The Nif11 domain-containing protein from Gloeobacter poses a problem of mixed chemistry. Its site is rich in carboxylates, including E10, D13, E59 and D63, yet it also holds a lysine, K16, and hydrophobic side chains such as I12, I50, I52 and L60. A binder has to cover the greasy parts without stranding the charges beside them.

Target sequence: MATEALKGSELIDCAKANADLGMQVACERCGYGRDEALFFSELKRACAAIGIELEDFDELVIDSRRGIVDEGVEIAPDSTARL

We begin with a helical minibinder of 79 residues, which faces the site mainly through helices 1 and 4.

Starting sequence: SLEYIKKARILRIIDLLVRIEGRRNPNLKGVLRLIKRIARNNPVDDLVEVLRAEAEKYPPEARKLFDKAISIVRLVRAQ

Modelled complex:
């Protein structure tokens, strides 16, 4: 029998927990198998229910993968080269 | 036990709210950090009331963020 597809806050939690492993892995672990389109559609719905407009799956990825480019670092040669 | 599990889920989803809204509204990052601190430092049963009371101190744009945090708390508590 198929793994039950998560909904609501459980889906958000699972997707966030697995986001760093990539959308494909998160999709499978959240119970959507290989159906990434349905997975993301349901994830957007779950986020919208609590007022979060999720535009892209990469918004779930933790800061360690994105901090080089986005939040804490403007492309500065002396502080980010070693990450 | 059940309270601890719900608290942890609330904090993880609020962390998502903080990250997404902080990127979109950088001028509200201070408010978002406050919301995260309130969620971390108060019992689940108090969160809606504490968040509402704090929201009263802010103009509408920031109040929207408190409302989203309240929605997260309510959703997790209902499950």
């Amino acid at each position: 029998m198929a793994t039950e597809a998560l909904k609501g806050s459980e889906l958000i939690d699972c997707a966030k927990a697995n986001a760093d492993l990539g959308m494909q892995v998160a999709c499978e672990r959240c119970g959507y198998g290989r159906d990434e389109a349905l997975f993301f559609s349901e994830l957007k719905r779950a986020c919208a229910a609590i007022g979060i407009e999720l535009e892209d799956f990469d918004e779930l990825v933790i800061d360690s993968r994105r901090g080089i480019v986005d939040e804490g670092v403007e492309i500065a040669p002396d502080s980010t080269a070693r990450l | 036990s059940l309270e601890y599990i719900k608290k942890a889920r609330i904090l993880r989803i609020i962390d998502l709210l903080v990250r997404i809204e902080g990127r979109r509204n950088p001028n509200l990052k201070g408010v978002l950090r406050l919301i995260k601190r309130i969620a971390r430092n108060n019992p689940v049963d108090d969160l809606v009331e504490v968040l509402r009371a704090e929201a009263e101190k802010y103009p509408p744009e920031a109040r929207k963020l408190f409302d989203k945090a309240i929605s997260i708390v309510r959703l997790v508590r209902a499950q």

Each round mutates the running best and is judged against it. All structures and outcomes here are computed predictions, untested by experiment.

## Round 1: L34K and S71D

The variant with L34K and S71D has lower predicted affinity than the starting design. L34, on the binder's helix 2, has no lasting target contact, while S71 on helix 4 lies against target I50. The variant cannot be placed reliably. A carboxylate beside isoleucine is a plausible cost, but so is a lysine disturbing the binder's fold.

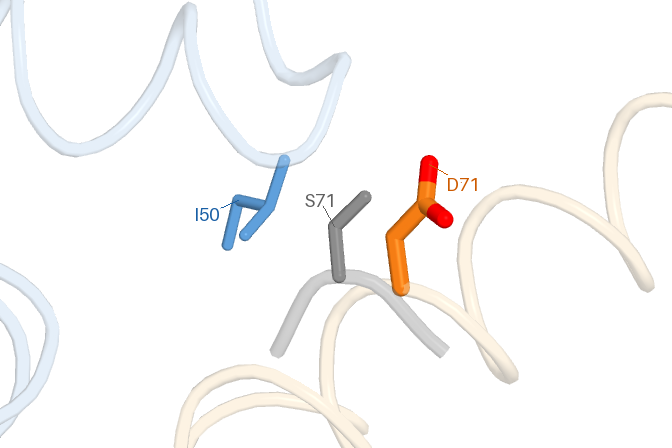
S71D beside target I50, with the old side chain gray, the new one orange and the target blue. These views use one predicted model apiece and draw its polar contacts as dashes; some don't hold up in repeat predictions, and the text doesn't count them.

## Round 2: R23H

Consider R23H, which leaves predicted binding about where it is. Binder R23 has no consistent partner, whereas the histidine meets target I62. The pose shifts and binder R19 reaches target D63, but the new contacts bring no evident benefit, so R23 stays.

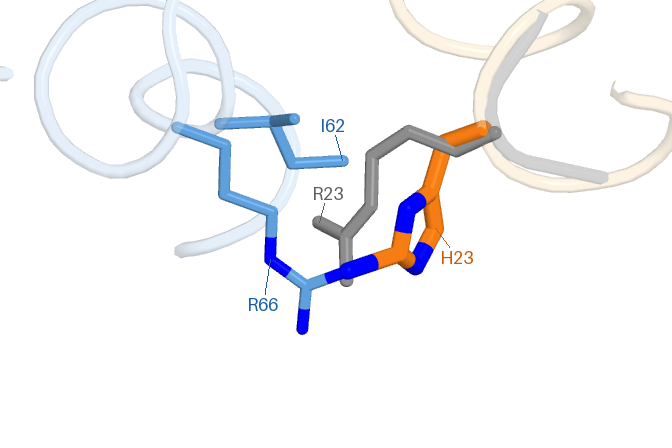
R23H with target I62 and R66, the old binder laid onto the new pose.

## Round 3: K68W

With K68W, the modelled interface is likely far worse than that of the running best. Binder K68 rests against target G51 and hydrogen-bonds to its backbone; with tryptophan, no dependable binding mode emerges. Presumably a rigid indole cannot reproduce the reach of a slim, flexible donor.

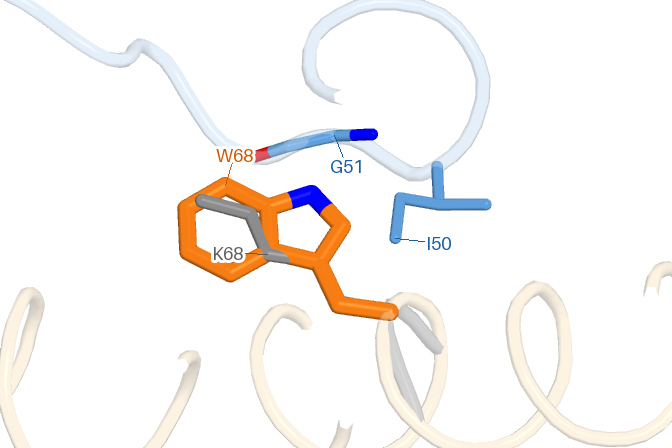
K68W with target I50 and G51, the variant laid onto the earlier pose.

## Round 4: K29R

If K29R is made, binding is expected to be comparable. K29, on the binder's helix 2, forms a salt bridge with target E71, and the arginine holds no steady contact. That peripheral ion pair seems to be worth little. The mutation is not kept.

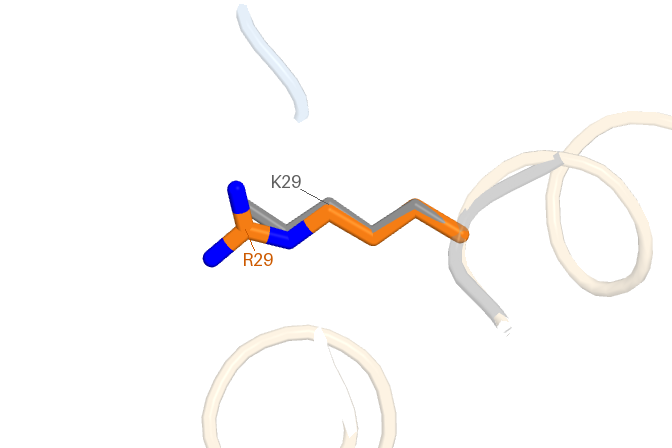
K29R, the old binder laid onto the new pose, with no target residue close enough to draw.

## Round 5: I72W and L75V

Together, I72W and L75V are predicted to be very harmful to binding. Binder I72 and L75 both cover target I50, and L75 also touches target S9. The variant has no trustworthy placement. Tryptophan may crowd the patch, or valine may fall short of it; the pair does not tell us which.

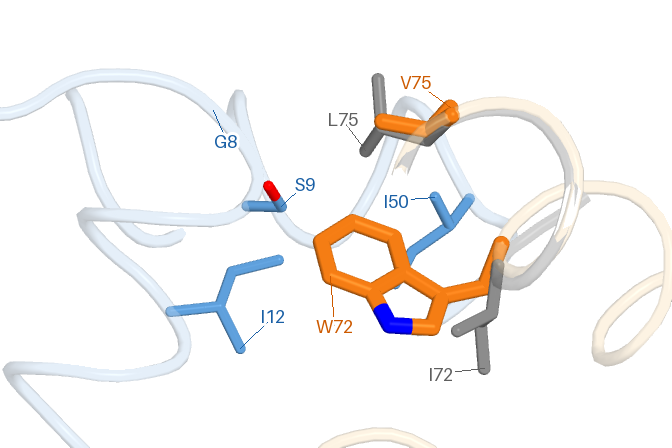
I72W and L75V with target G8, S9, I12 and I50, the variant laid onto the earlier pose.

## Round 6: R9H and R19V

The variant carrying R9H and R19V has lower computed affinity. Binder H9 contacts target S9, E10 and D13 and hydrogen-bonds to the S9 backbone, but lacks arginine's salt bridge to D13. Binder V19 gives up arginine's contact with target I62 and only grazes E59. The pose shifts, bringing binder L16 onto target I52. The lost salt bridge may be responsible, though neither mutation is isolated.

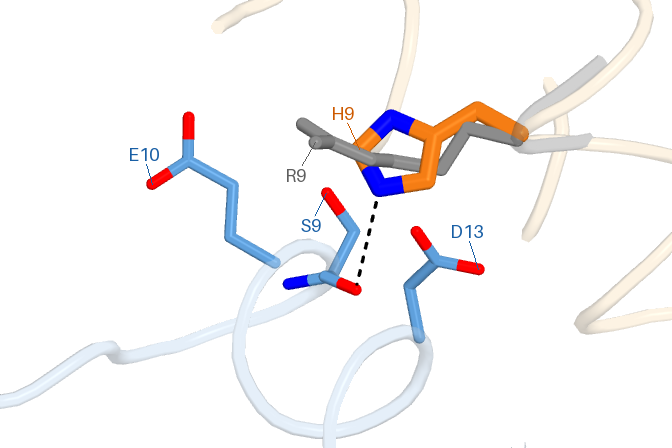
R9H with target S9, E10 and D13, the old binder laid onto the new pose.

## Round 7: I13V

Take I13V, which tends to weaken predicted binding. Binder I13 nestles against target S9 and I12, and with valine the complex becomes uncertain. Only one methylene is gone, which suggests a close fit here.

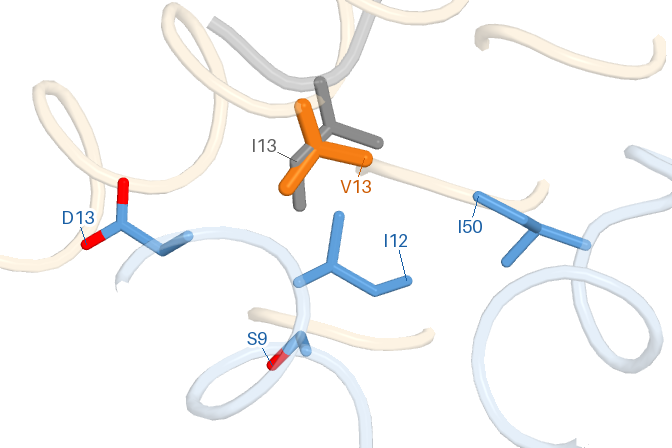
I13V with target S9, I12, D13 and I50.

## Round 8: I13L

The computed interface for I13L is likely worse than that of the running best. Leucine keeps target I12 but exchanges S9 for I50. As the pose shifts, binder L16 gains target I52 and binder S71 loses target I50. Since the volume is unchanged, shape appears to matter as well as size.

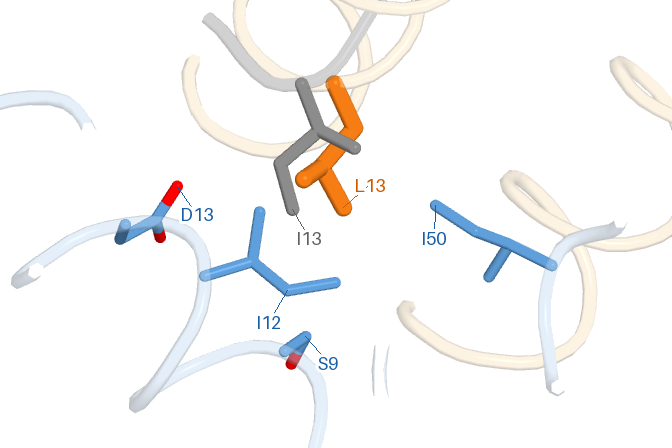
I13L with target S9, I12, D13 and I50.

## Round 9: R9Y and I20T

If R9Y and I20T are made, binding is expected to be far poorer. Binder R9 pairs with target D13 and binder I20 leans on target E59, while the variant finds no convincing pose. Losing a positive charge and losing hydrophobic surface could both contribute.

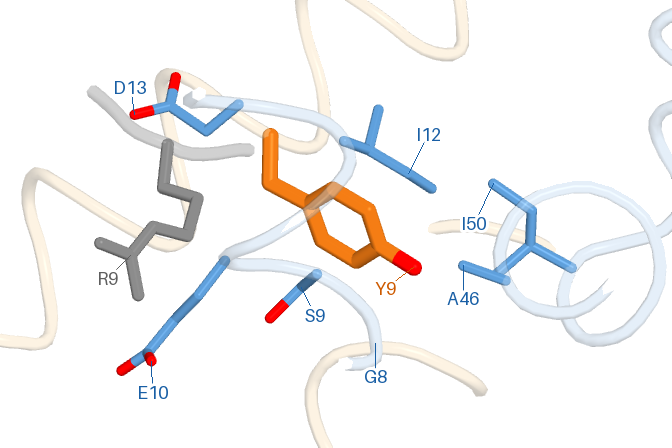
R9Y with target G8, S9, E10, I12, D13, A46 and I50.

## Round 10: Q79L

For binding, Q79L is predicted to be harmful. The binder's terminal glutamine hydrogen-bonds to target S9, whereas leucine lies against target E10. It probably suffers from having no polar group to offer either residue.

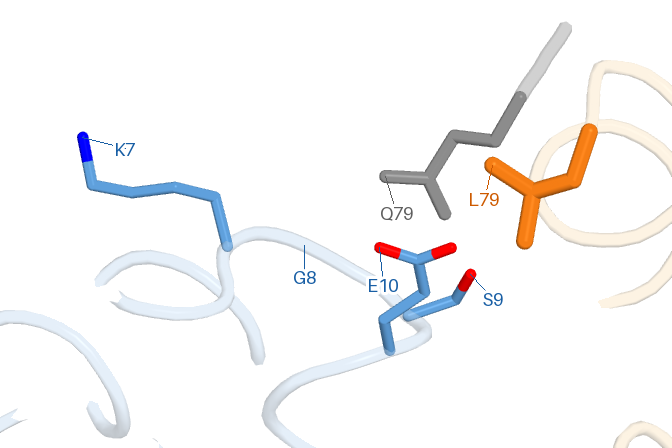
Q79L with target K7, G8, S9 and E10.

## Round 11: R23E

Variant R23E has predicted affinity similar to the running best. Where binder R23 has no steady partner, glutamate forms a salt bridge with target R66 but also sits near target D63. Attraction and repulsion may roughly cancel. The starting design remains the running best.

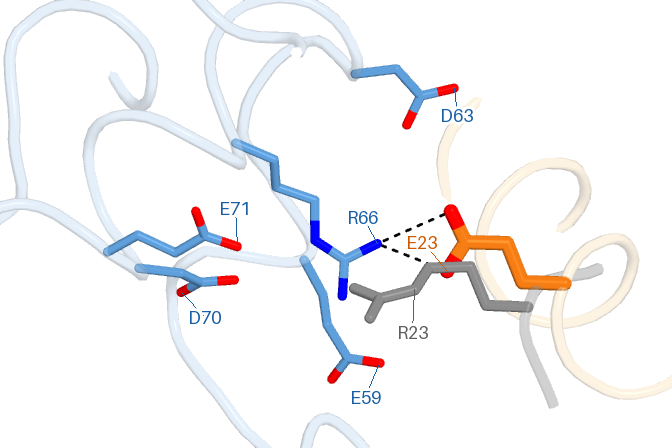
R23E with target E59, D63, R66, D70 and E71.

## Round 12: R19D

Consider R19D, which tends to improve predicted binding. Binder R19 touches target I62 but holds its positive charge close to target K16. Aspartate forms a salt bridge with that lysine, so the gain probably comes from turning repulsion into attraction. On an acidic target, the nearest charge can still be positive. R19D is carried forward.

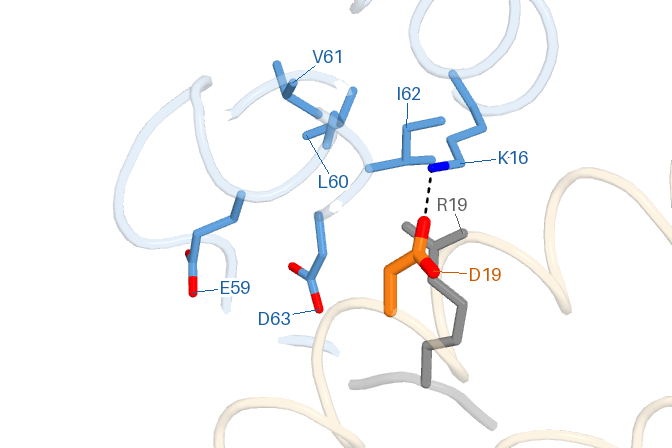
R19D with target K16, E59, L60, V61, I62 and D63.

## Round 13: V31P and L75M

With V31P and L75M, the modelled interface is likely better than that of the running best. Binder M75 retains leucine's contacts with target S9 and I50 and adds G8 and A49, perhaps because an unbranched chain adapts to this surface. Binder R9 loses a salt bridge to target E10 present in the previous design. Binder position 31 has no steady target contact as either residue, but proline could alter helix 2, so methionine cannot take sole credit. Both mutations are kept.

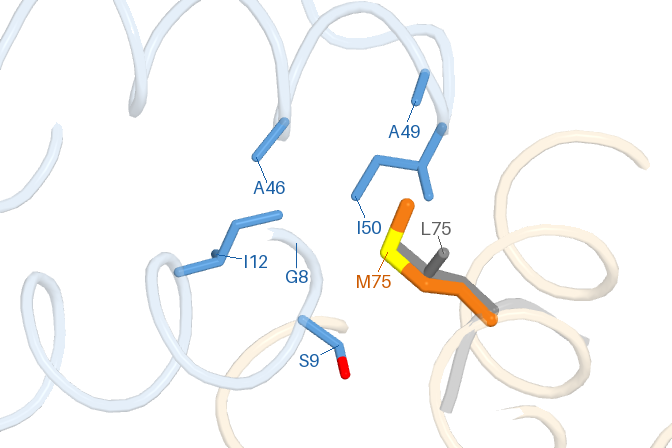
L75M with target G8, S9, I12, A46, A49 and I50.

## Round 14: D19I and M75N

If D19I and M75N are made, predicted binding is far poorer. Binder I19 forfeits the salt bridge to target K16 and merely brushes I62, D63 and I68. Binder N75 keeps only target I50. A polar partner is lost at one end and nonpolar coverage at the other, and either could account for the drop.

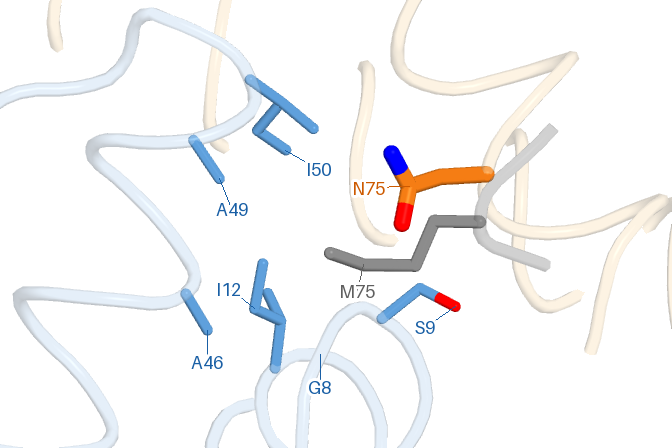
M75N with target G8, S9, I12, A46, A49 and I50.

## Round 15: V50R

V50R is predicted to be inconsequential for binding. This position is on the binder's helix 3, where neither side chain engages the target, and valine stays.

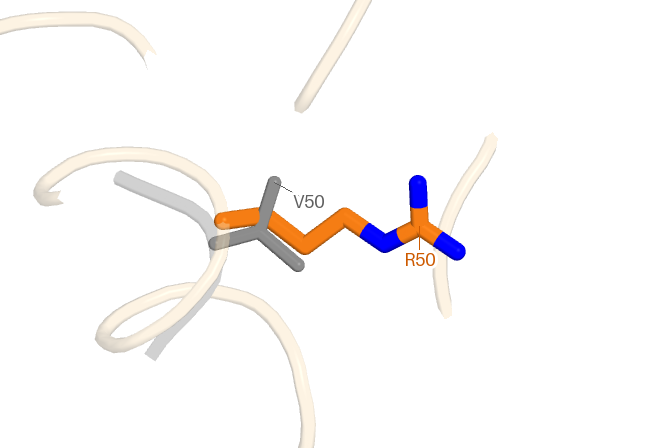
V50R, with no target residue close enough to draw.

## Round 16: D19Q

Variant D19Q has higher predicted affinity than the running best. The salt bridge to target K16 becomes a hydrogen bond, and glutamine also bonds to the target backbone at E59, L60 and V61. The likely reason is that its amide reaches farther and can both donate and accept. Elsewhere, binder R9 regains its salt bridge to target E10 and binder R23 bonds to the backbone of target V61, while binder R24 loses a salt bridge to target E55. D19Q is carried forward.

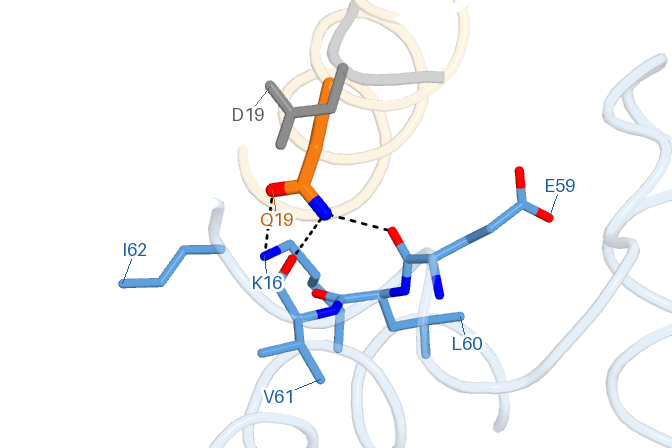
D19Q with target K16, E59, L60, V61 and I62.

## Round 17: V44I

Take V44I, which tends to leave computed binding alone. Neither valine nor isoleucine at this position on the binder's helix 3 makes a lasting target contact. The running best is unchanged.

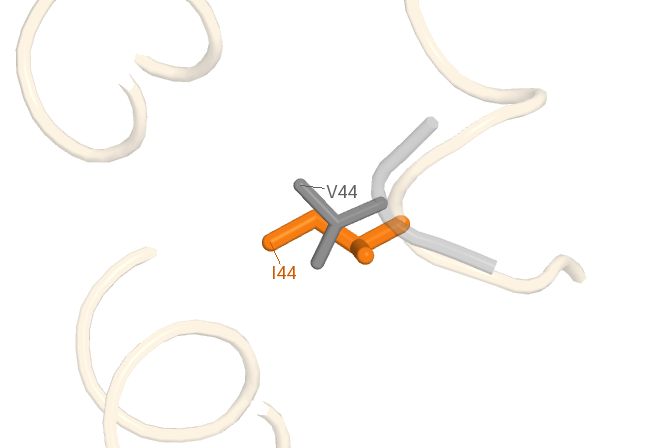
V44I, with no target residue close enough to draw.

## Round 18: I13K and I72L

The predicted interface for I13K with I72L is likely far worse than that of the running best. Binder K13 keeps target S9 and I12, adds I50, and forms a hydrogen bond to S9 and a salt bridge to D13. Binder L72 still touches target I50. However, binder R9 loses its packing against target S9, E10 and D13, gaining only a hydrogen bond to S9. Lysine may displace the arginine and bring charge into a greasy spot, though I72L could share the blame. Neither is kept.

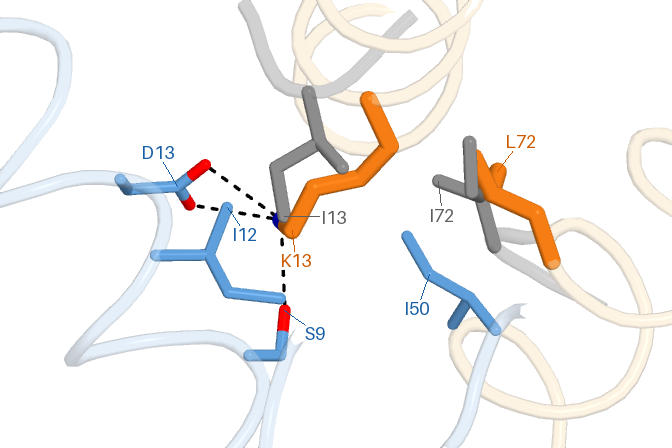
I13K and I72L with target S9, I12, D13 and I50.

## What this target wants

The best design overall comes from round 16. It carries R19Q, V31P and L75M relative to the start, and is predicted to bind far better, with a confidently modelled interface.

Final sequence: SLEYIKKARILRIIDLLVQIEGRRNPNLKGPLRLIKRIARNNPVDDLVEVLRAEAEKYPPEARKLFDKAISIVRMVRAQ

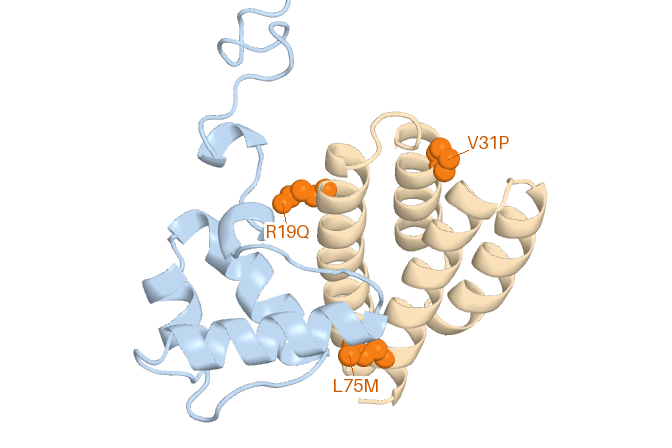
The final complex, with the target pale blue, the binder pale orange and the side chains that differ from the start as orange spheres.

The predictions favor a hydrophobic center with closely fitted shapes. On helix 1, binder I13, L16, L17 and I20 together cover target I12, I52 and L60, and position 13 prefers isoleucine to valine or leucine. On helix 4, binder S71, I72 and M75 surround target I50, although the support for methionine comes jointly with V31P.

Around that center, they favor polar groups matched to their immediate neighbors. Binder R9 and R12 pair with target D13, and binder R24 with target E59. Binder K68 bonds to the backbone of target G51, and binder Q79 to target S9. Binder position 19 does best with glutamine, which satisfies both target K16 and the nearby backbone; aspartate also improves on arginine there.

The predictions argue against positive charge beside target K16, tryptophan at binder position 68 and leucine at 79. Paired mutations suggest, less firmly, avoiding charge at binder positions 13 and 71, extra bulk at 72, short side chains at 75, aliphatic ones at 19 and the loss of R9. The substitutions tried at binder positions 23, 29, 44 and 50 make little predicted difference.